# Designing a minibinder against a Streptomyces gas vesicle protein

The target is a gas vesicle protein, or possibly one domain of it, from an unclassified Streptomyces.

Target sequence: MNDEPLLYVYAVVRSADAQGPPTDPPPDVTLGGGLATVEHRGLTAVVEPVPAADFAEAPLRERLEDPDWLAVVARAHHAVVGATSRRTATVPLELATVRRGESGVRRFLEEGESGLSEALGRATGTCERENEACADEAYAHETPTTRRPVSPPTGIRNG

Starting minibinder: NLEDKIKKIIKKFSKAFIEMMDLKEDEDNSEDEKKKLKKKLKELKKLLKDLKKEAEDNPDAKILLKALLHQVEVMYWEVENQ

Every structure and every effect on binding here is a computer's prediction, not a measurement.

## Round 1: isoleucine 18 to leucine

When the binder's isoleucine 18 is changed to leucine, the modeled complex is stabilized. Ile18, in the first helix, rests against the target's Leu64 and Glu65. Leucine keeps those contacts and adds Arg61, perhaps because branching farther from the backbone helps it reach the arginine's hydrocarbon stem. This design becomes the current lead.

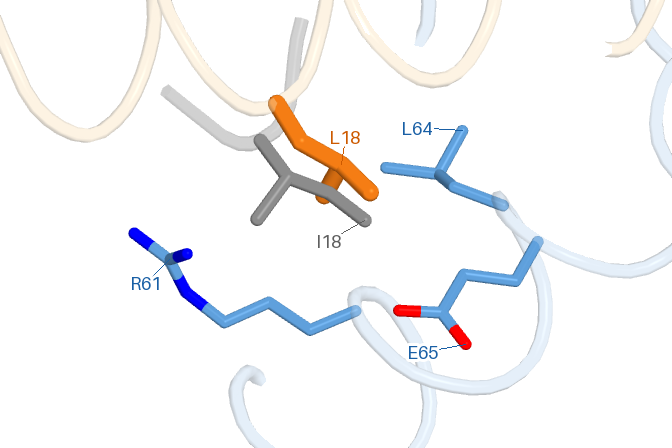
Isoleucine 18 to leucine beside the target's Arg61, Leu64 and Glu65, with the old side chain gray, the new one orange and target residues blue. Each close-up shows one of several predicted models, with close polar atoms joined by dashes; some don't hold up in repeat predictions, and the text doesn't count them.

## Round 2: serine 14 to asparagine

The binder with serine 14 changed to asparagine is predicted to fall far short of the current lead. Ser14, in the first helix, hydrogen-bonds to the backbone of the target's Leu64. Asparagine keeps the bond and presses against Leu64 and Leu70, but the binder shifts, suggesting there is little room here.

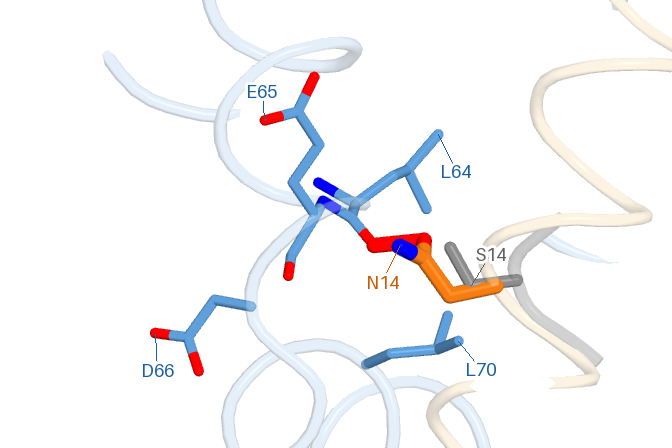
Serine 14 to asparagine near the target's Leu64, Glu65, Asp66 and Leu70.

## Round 3: glutamine 71 to asparagine

If glutamine 71 becomes asparagine, the binder is expected to bind much worse. From the third helix, Gln71 hydrogen-bonds to the target's His77 and the backbone of loop residues Leu93 and Leu95. Asparagine keeps only the Leu95 bond, probably because it is a carbon shorter. The binder moves, and its Phe17, Met21 and Ala67 lose contacts too.

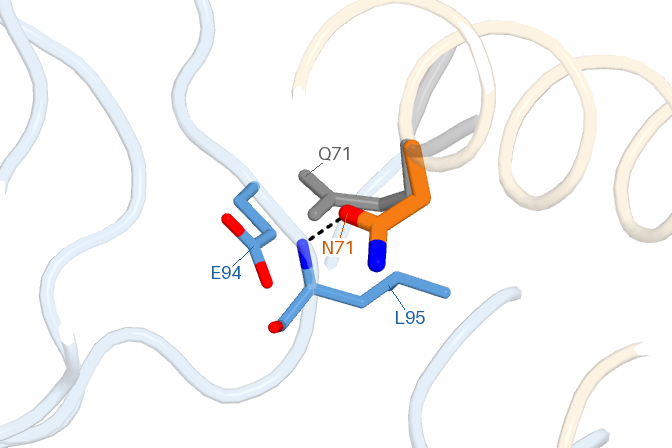
Glutamine 71 to asparagine by the target's Glu94 and Leu95, with the old binder overlaid on the new pose.

## Round 4: aspartate 22 to isoleucine, lysine 45 to methionine

Next come aspartate 22 to isoleucine and lysine 45 to methionine, and predicted binding worsens sharply. Asp22, in the first helix, forms a salt bridge with the target's Arg61, which isoleucine cannot replace, and the pose changes. Position 45, in the second helix, has no lasting target contact either way. The lost bridge is a plausible cause, though the pair cannot be separated.

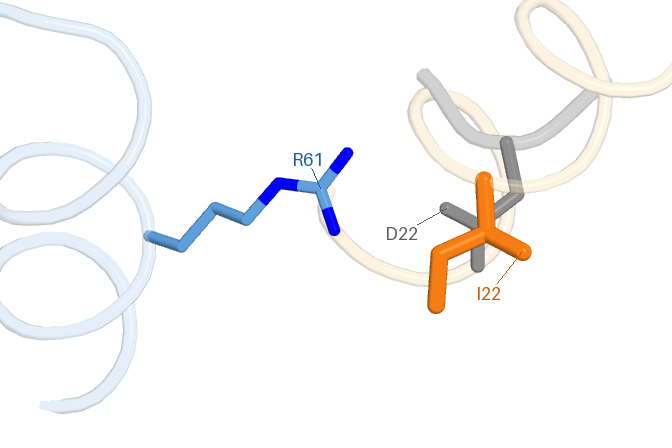
Aspartate 22 to isoleucine beside the target's Arg61.

## Round 5: asparagine 81 to aspartate

With asparagine 81 changed to aspartate, the modeled complex is essentially unaffected. Asn81, at the end of the third helix, has no regular partner on the target. Aspartate meets the target's Arg147, but despite the opposite charges, the contact brings no evident gain. The current lead stays.

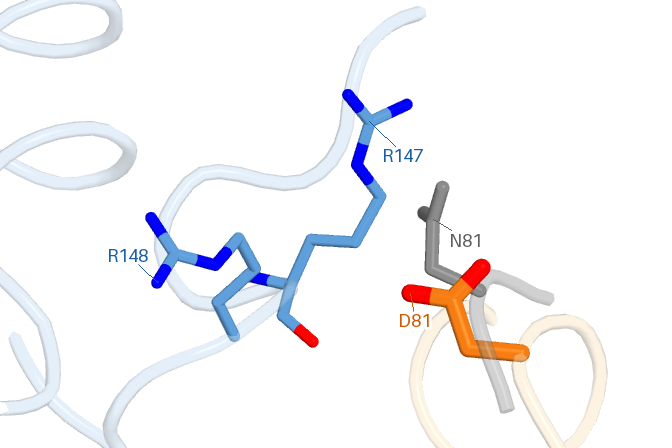
Asparagine 81 to aspartate near the target's Arg147 and Arg148.

## Round 6: glutamate 25 to alanine, leucine 68 to aspartate

The binder carrying glutamate 25 to alanine and leucine 68 to aspartate badly underperforms the current lead in the prediction. It cannot be placed reliably on the target, so its contacts are unknown. Glu25, in the first helix, had salt bridges to the target's Arg61 and Arg157, while Leu68, in the third, only grazed the target's Ala74. Either removing the bridges or putting a charge in a possibly buried spot could be responsible.

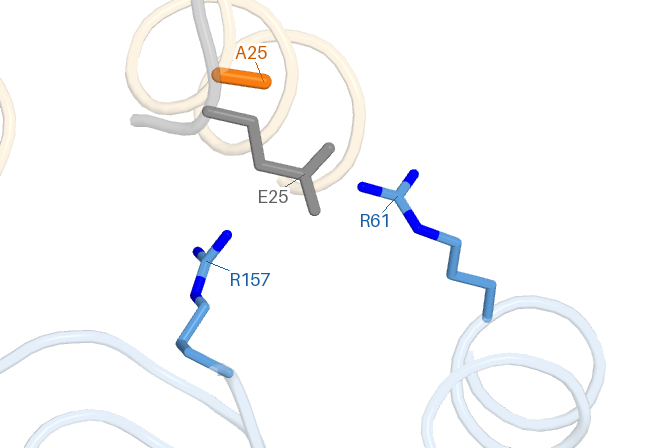
Glutamate 25 to alanine near the target's Arg61 and Arg157, with the variant overlaid on the earlier pose.

## Round 7: alanine 67 to valine

If alanine 67 becomes valine, the binder should bind about equally well, by prediction. Both side chains reach from the third helix to the target's Ala74 and His78. As the binder adjusts, its Gln71 gains a hydrogen bond to the target's Glu94, while its Phe17 and Leu18 lose contacts. These effects may cancel, and alanine stays.

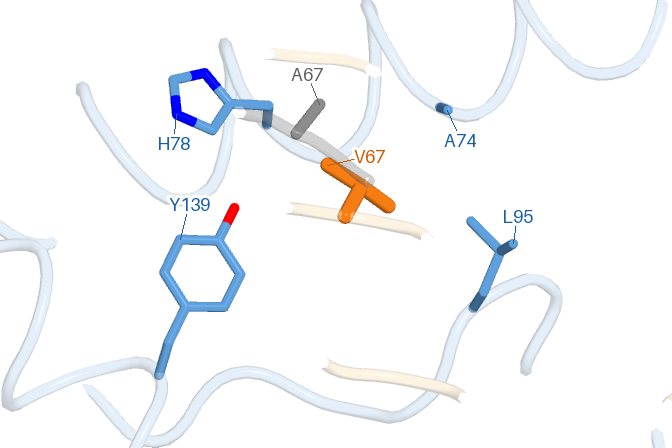
Alanine 67 to valine among the target's Ala74, His78, Leu95 and Tyr139.

## Round 8: leucine 18 to aspartate

For leucine 18 to aspartate, the computed consequence is far weaker binding. Leu18 lies across the target's Arg61, Leu64 and Glu65, whereas the variant finds no dependable position on the target. Aspartate removes hydrophobic surface and may put a negative charge beside Glu65.

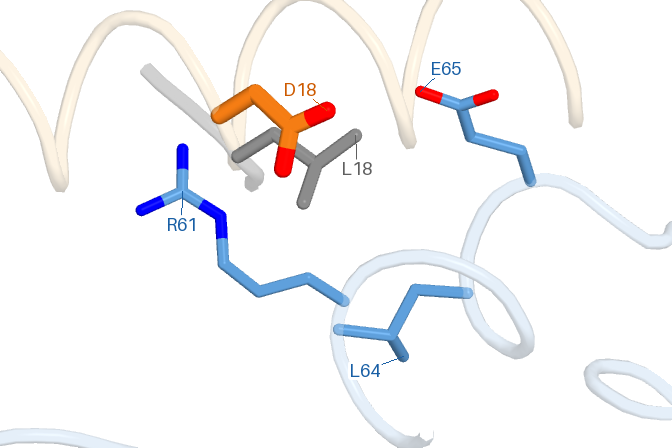
Leucine 18 to aspartate by the target's Arg61, Leu64 and Glu65.

## Round 9: aspartate 22 to proline

When aspartate 22 to proline is modeled, the complex is destabilized. Position 22 loses its salt bridge to the target's Arg61, and so does the binder's Glu25. Proline may also strain the helix, but both replacements tried here remove the acid, which points to that charge mattering.

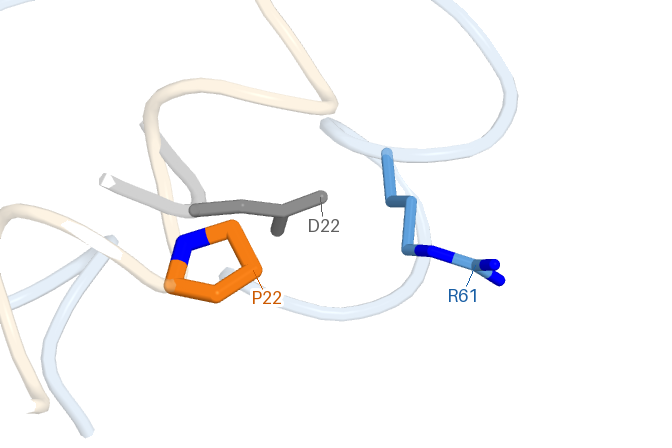
Aspartate 22 to proline beside the target's Arg61.

## Round 10: leucine 18 to alanine

The binder with leucine 18 changed to alanine is predicted to trail the current lead by a wide margin. Alanine loses the target's Leu64 and merely brushes Arg61 and Glu65. The pose shifts, costing the binder's Asp60 and Gln71 hydrogen bonds. Since alanine adds no charge, hydrophobic bulk itself appears important here.

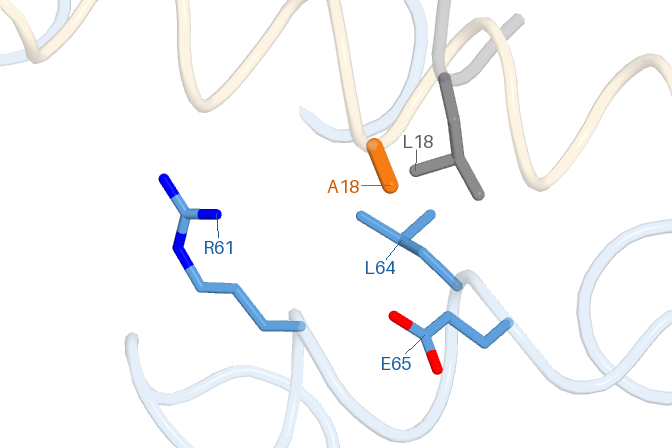
Leucine 18 to alanine facing the target's Arg61, Leu64 and Glu65.

## Round 11: phenylalanine 13 to leucine

If phenylalanine 13 becomes leucine, predicted binding is much worse. Phe13 extends from the first helix to the target's Leu70 and Leu95. Leucine holds on to neither, and the binder moves. Being hydrophobic seems insufficient without the ring's reach.

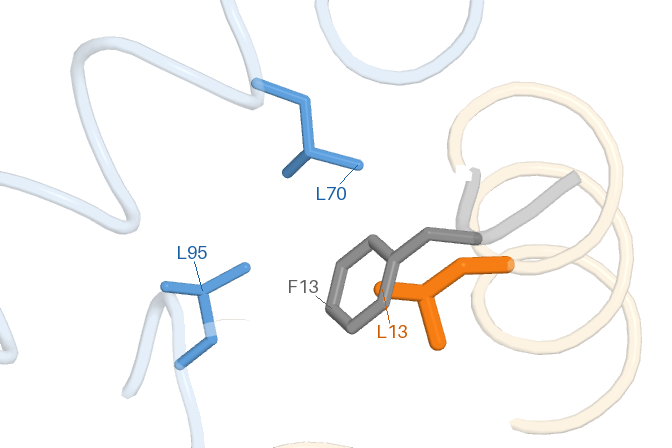
Phenylalanine 13 to leucine near the target's Leu70 and Leu95.

## Round 12: aspartate 60 to lysine, asparagine 81 to serine

This round pairs aspartate 60 to lysine with asparagine 81 to serine, and computed binding worsens. Asp60, in the third helix, makes a backbone hydrogen bond to the target's Arg75, which disappears as the pose shifts. Position 81 stays clear of the target. Repulsion between lysine and arginine could contribute, but neither substitution is tested alone.

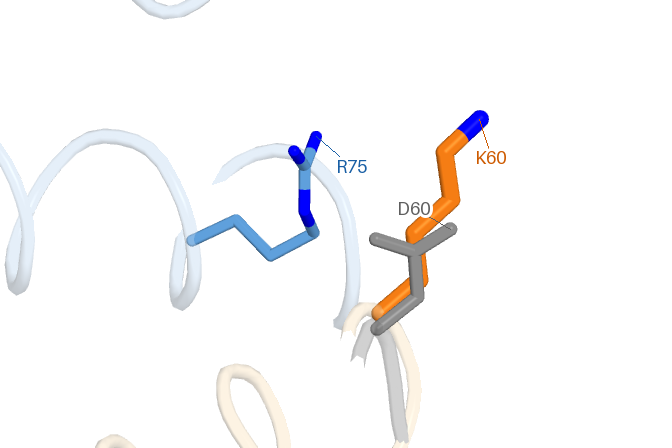
Aspartate 60 to lysine beside the target's Arg75.

## Round 13: isoleucine 63 to phenylalanine

Modeling isoleucine 63 to phenylalanine stabilizes the complex. Ile63, in the third helix, only skims the target's Arg75 and His78. With a shift in pose, phenylalanine settles against both and adds Ala79. The broad ring probably covers a stretch of target helix that isoleucine leaves exposed. This is the new current lead.

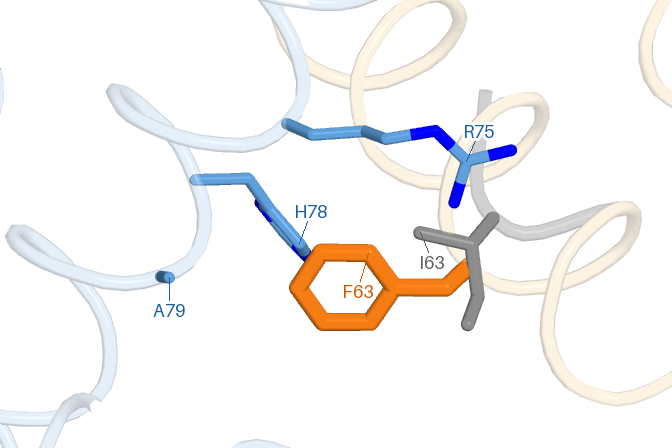
Isoleucine 63 to phenylalanine by the target's Arg75, His78 and Ala79.

## Round 14: alanine 61 to lysine

The binder with alanine 61 changed to lysine roughly matches the current lead in predicted binding. Ala61, in the third helix, has only a glancing contact with the target's Arg75, and lysine has none that persists. A new salt bridge between the binder's Lys66 and the target's Glu132 brings no net benefit, so alanine stays.

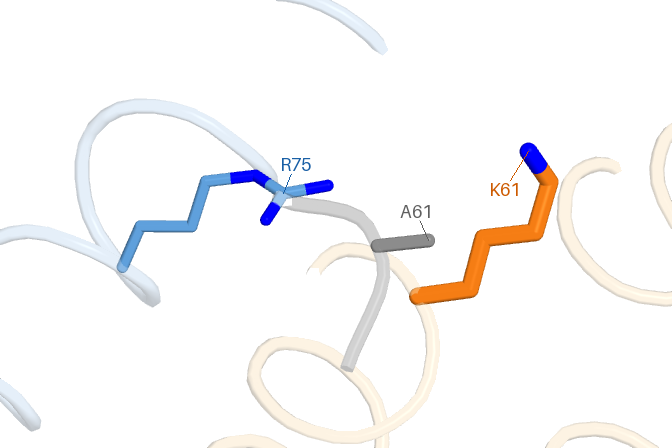
Alanine 61 to lysine near the target's Arg75.

## Round 15: leucine 18 to asparagine, glutamate 73 to asparagine

If leucine 18 and glutamate 73 both become asparagine, the binder is expected to bind far worse. In a shifted pose, Asn18 makes only faint contact with the target's Arg61, Leu64 and Glu65. Position 73, in the third helix, trades an unfavorable approach to the target's Asp136 for contact with Ile156. Earlier rounds make the loss of Leu18 the likelier cause, without isolating it.

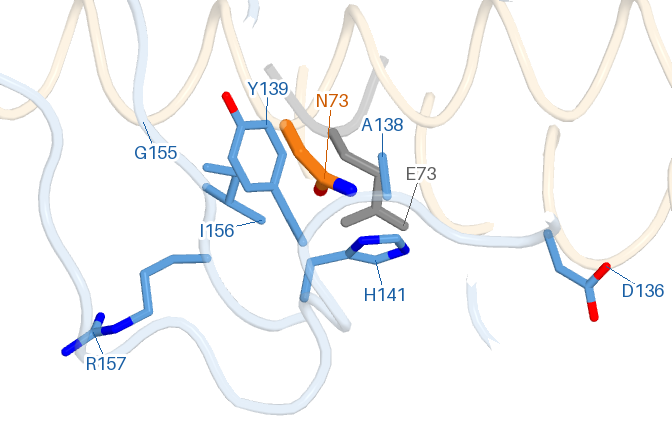
Glutamate 73 to asparagine near the target's Asp136, Tyr139, Ile156 and Arg157.

## Round 16: serine 14 to asparagine

Serine 14 to asparagine returns, now alongside Phe63, and predicted binding drops steeply. The hydrogen bond to the target's Leu64 backbone survives, but the binder shifts, and its Lys7 and Ile10 lose the target's Pro67 and Leu70, respectively. Again, the larger side chain seems to unseat the first helix.

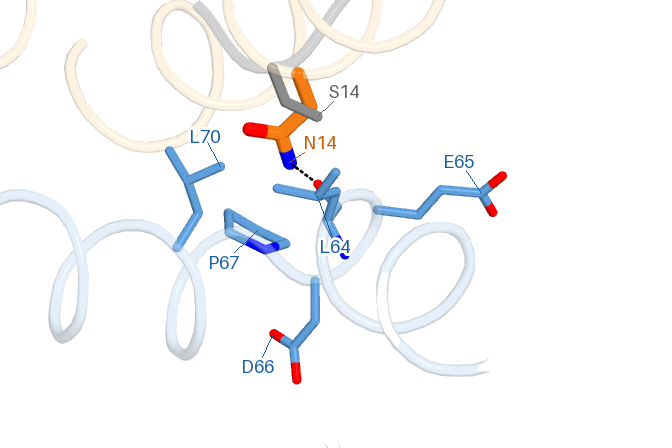
Serine 14 to asparagine near the target's Leu64, Glu65, Asp66, Pro67 and Leu70.

## Round 17: histidine 70 to aspartate

When histidine 70 to aspartate is modeled, the complex is about as stable as before. His70, in the third helix, lightly touches the target's His78 and Ile156. After a shift, aspartate is just as loosely engaged with His78 and Ala140. Neither seems to contribute much, and the current lead stands.

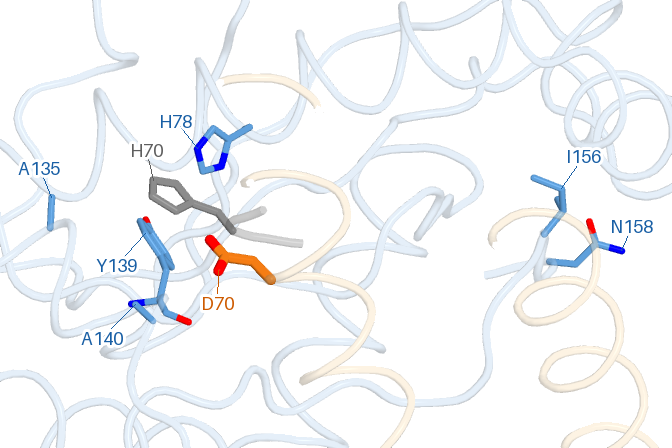
Histidine 70 to aspartate near the target's His78, Tyr139, Ala140 and Ile156.

## Round 18: histidine 70 to aspartate, glutamine 82 to methionine

The binder combining histidine 70 to aspartate with glutamine 82 to methionine is predicted to outbind the current lead. The pose shifts, Asp70 just grazes the target's His78, and the binder's last residue stays off the target as either glutamine or methionine. Since Asp70 alone was neutral, Met82 appears to help in its company, though the contacts do not explain how. Both substitutions are kept.

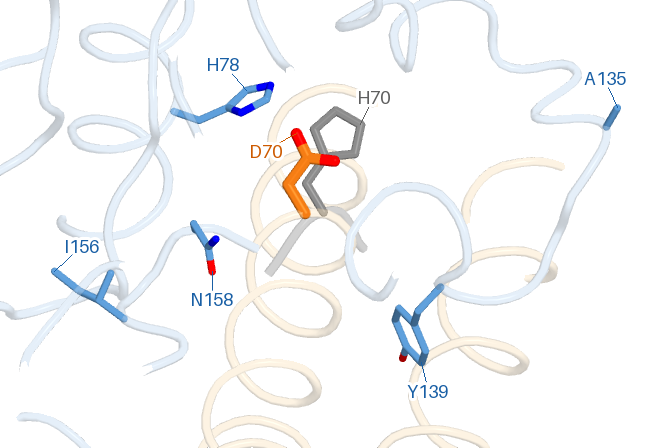
Histidine 70 to aspartate near the target's His78, Ala135, Tyr139, Ile156 and Asn158.

## What this target wants

The best design overall carries Leu18, Phe63, Asp70 and Met82, and is predicted to bind far better than the starting binder, with a confidently modeled interface.

Final minibinder: NLEDKIKKIIKKFSKAFLEMMDLKEDEDNSEDEKKKLKKKLKELKKLLKDLKKEAEDNPDAKFLLKALLDQVEVMYWEVENM

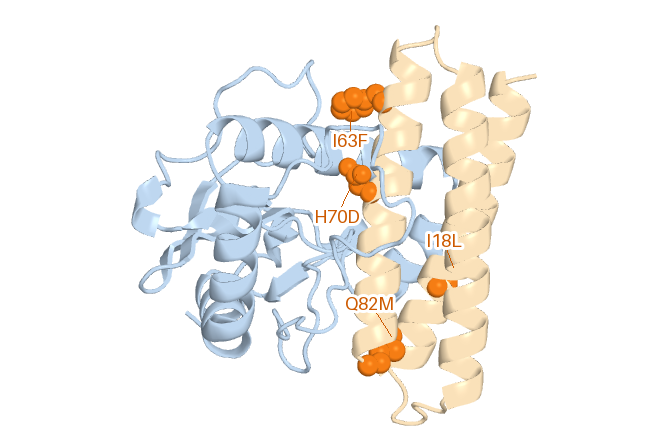
The final complex, with the target pale blue, the binder pale orange and the side chains that differ from the start as orange spheres.

The predictions favor an interface carried by the binder's first and third helices. In the first, they favor phenylalanine at 13 to reach the target's Leu70 and Leu95, a small serine at 14 to bond with its Leu64 backbone, and leucine at 18 to cover its Arg61, Leu64 and Glu65. Acids at 22, and less certainly 25, suit the target's Arg61.

In the third helix, they favor an aromatic ring at 63 against the target's Arg75, His78 and Ala79, and glutamine at 71 to reach the backbone of its Leu93 and Leu95. Binder positions 61, 67, 70 and 81 tolerate the single substitutions tried.

The predictions argue against shortening the binder's side chains at 13 or 71, enlarging 14, making 18 small or polar, or removing the acid at 22. More tentatively, they discourage lysine at 60 and aspartate at 68.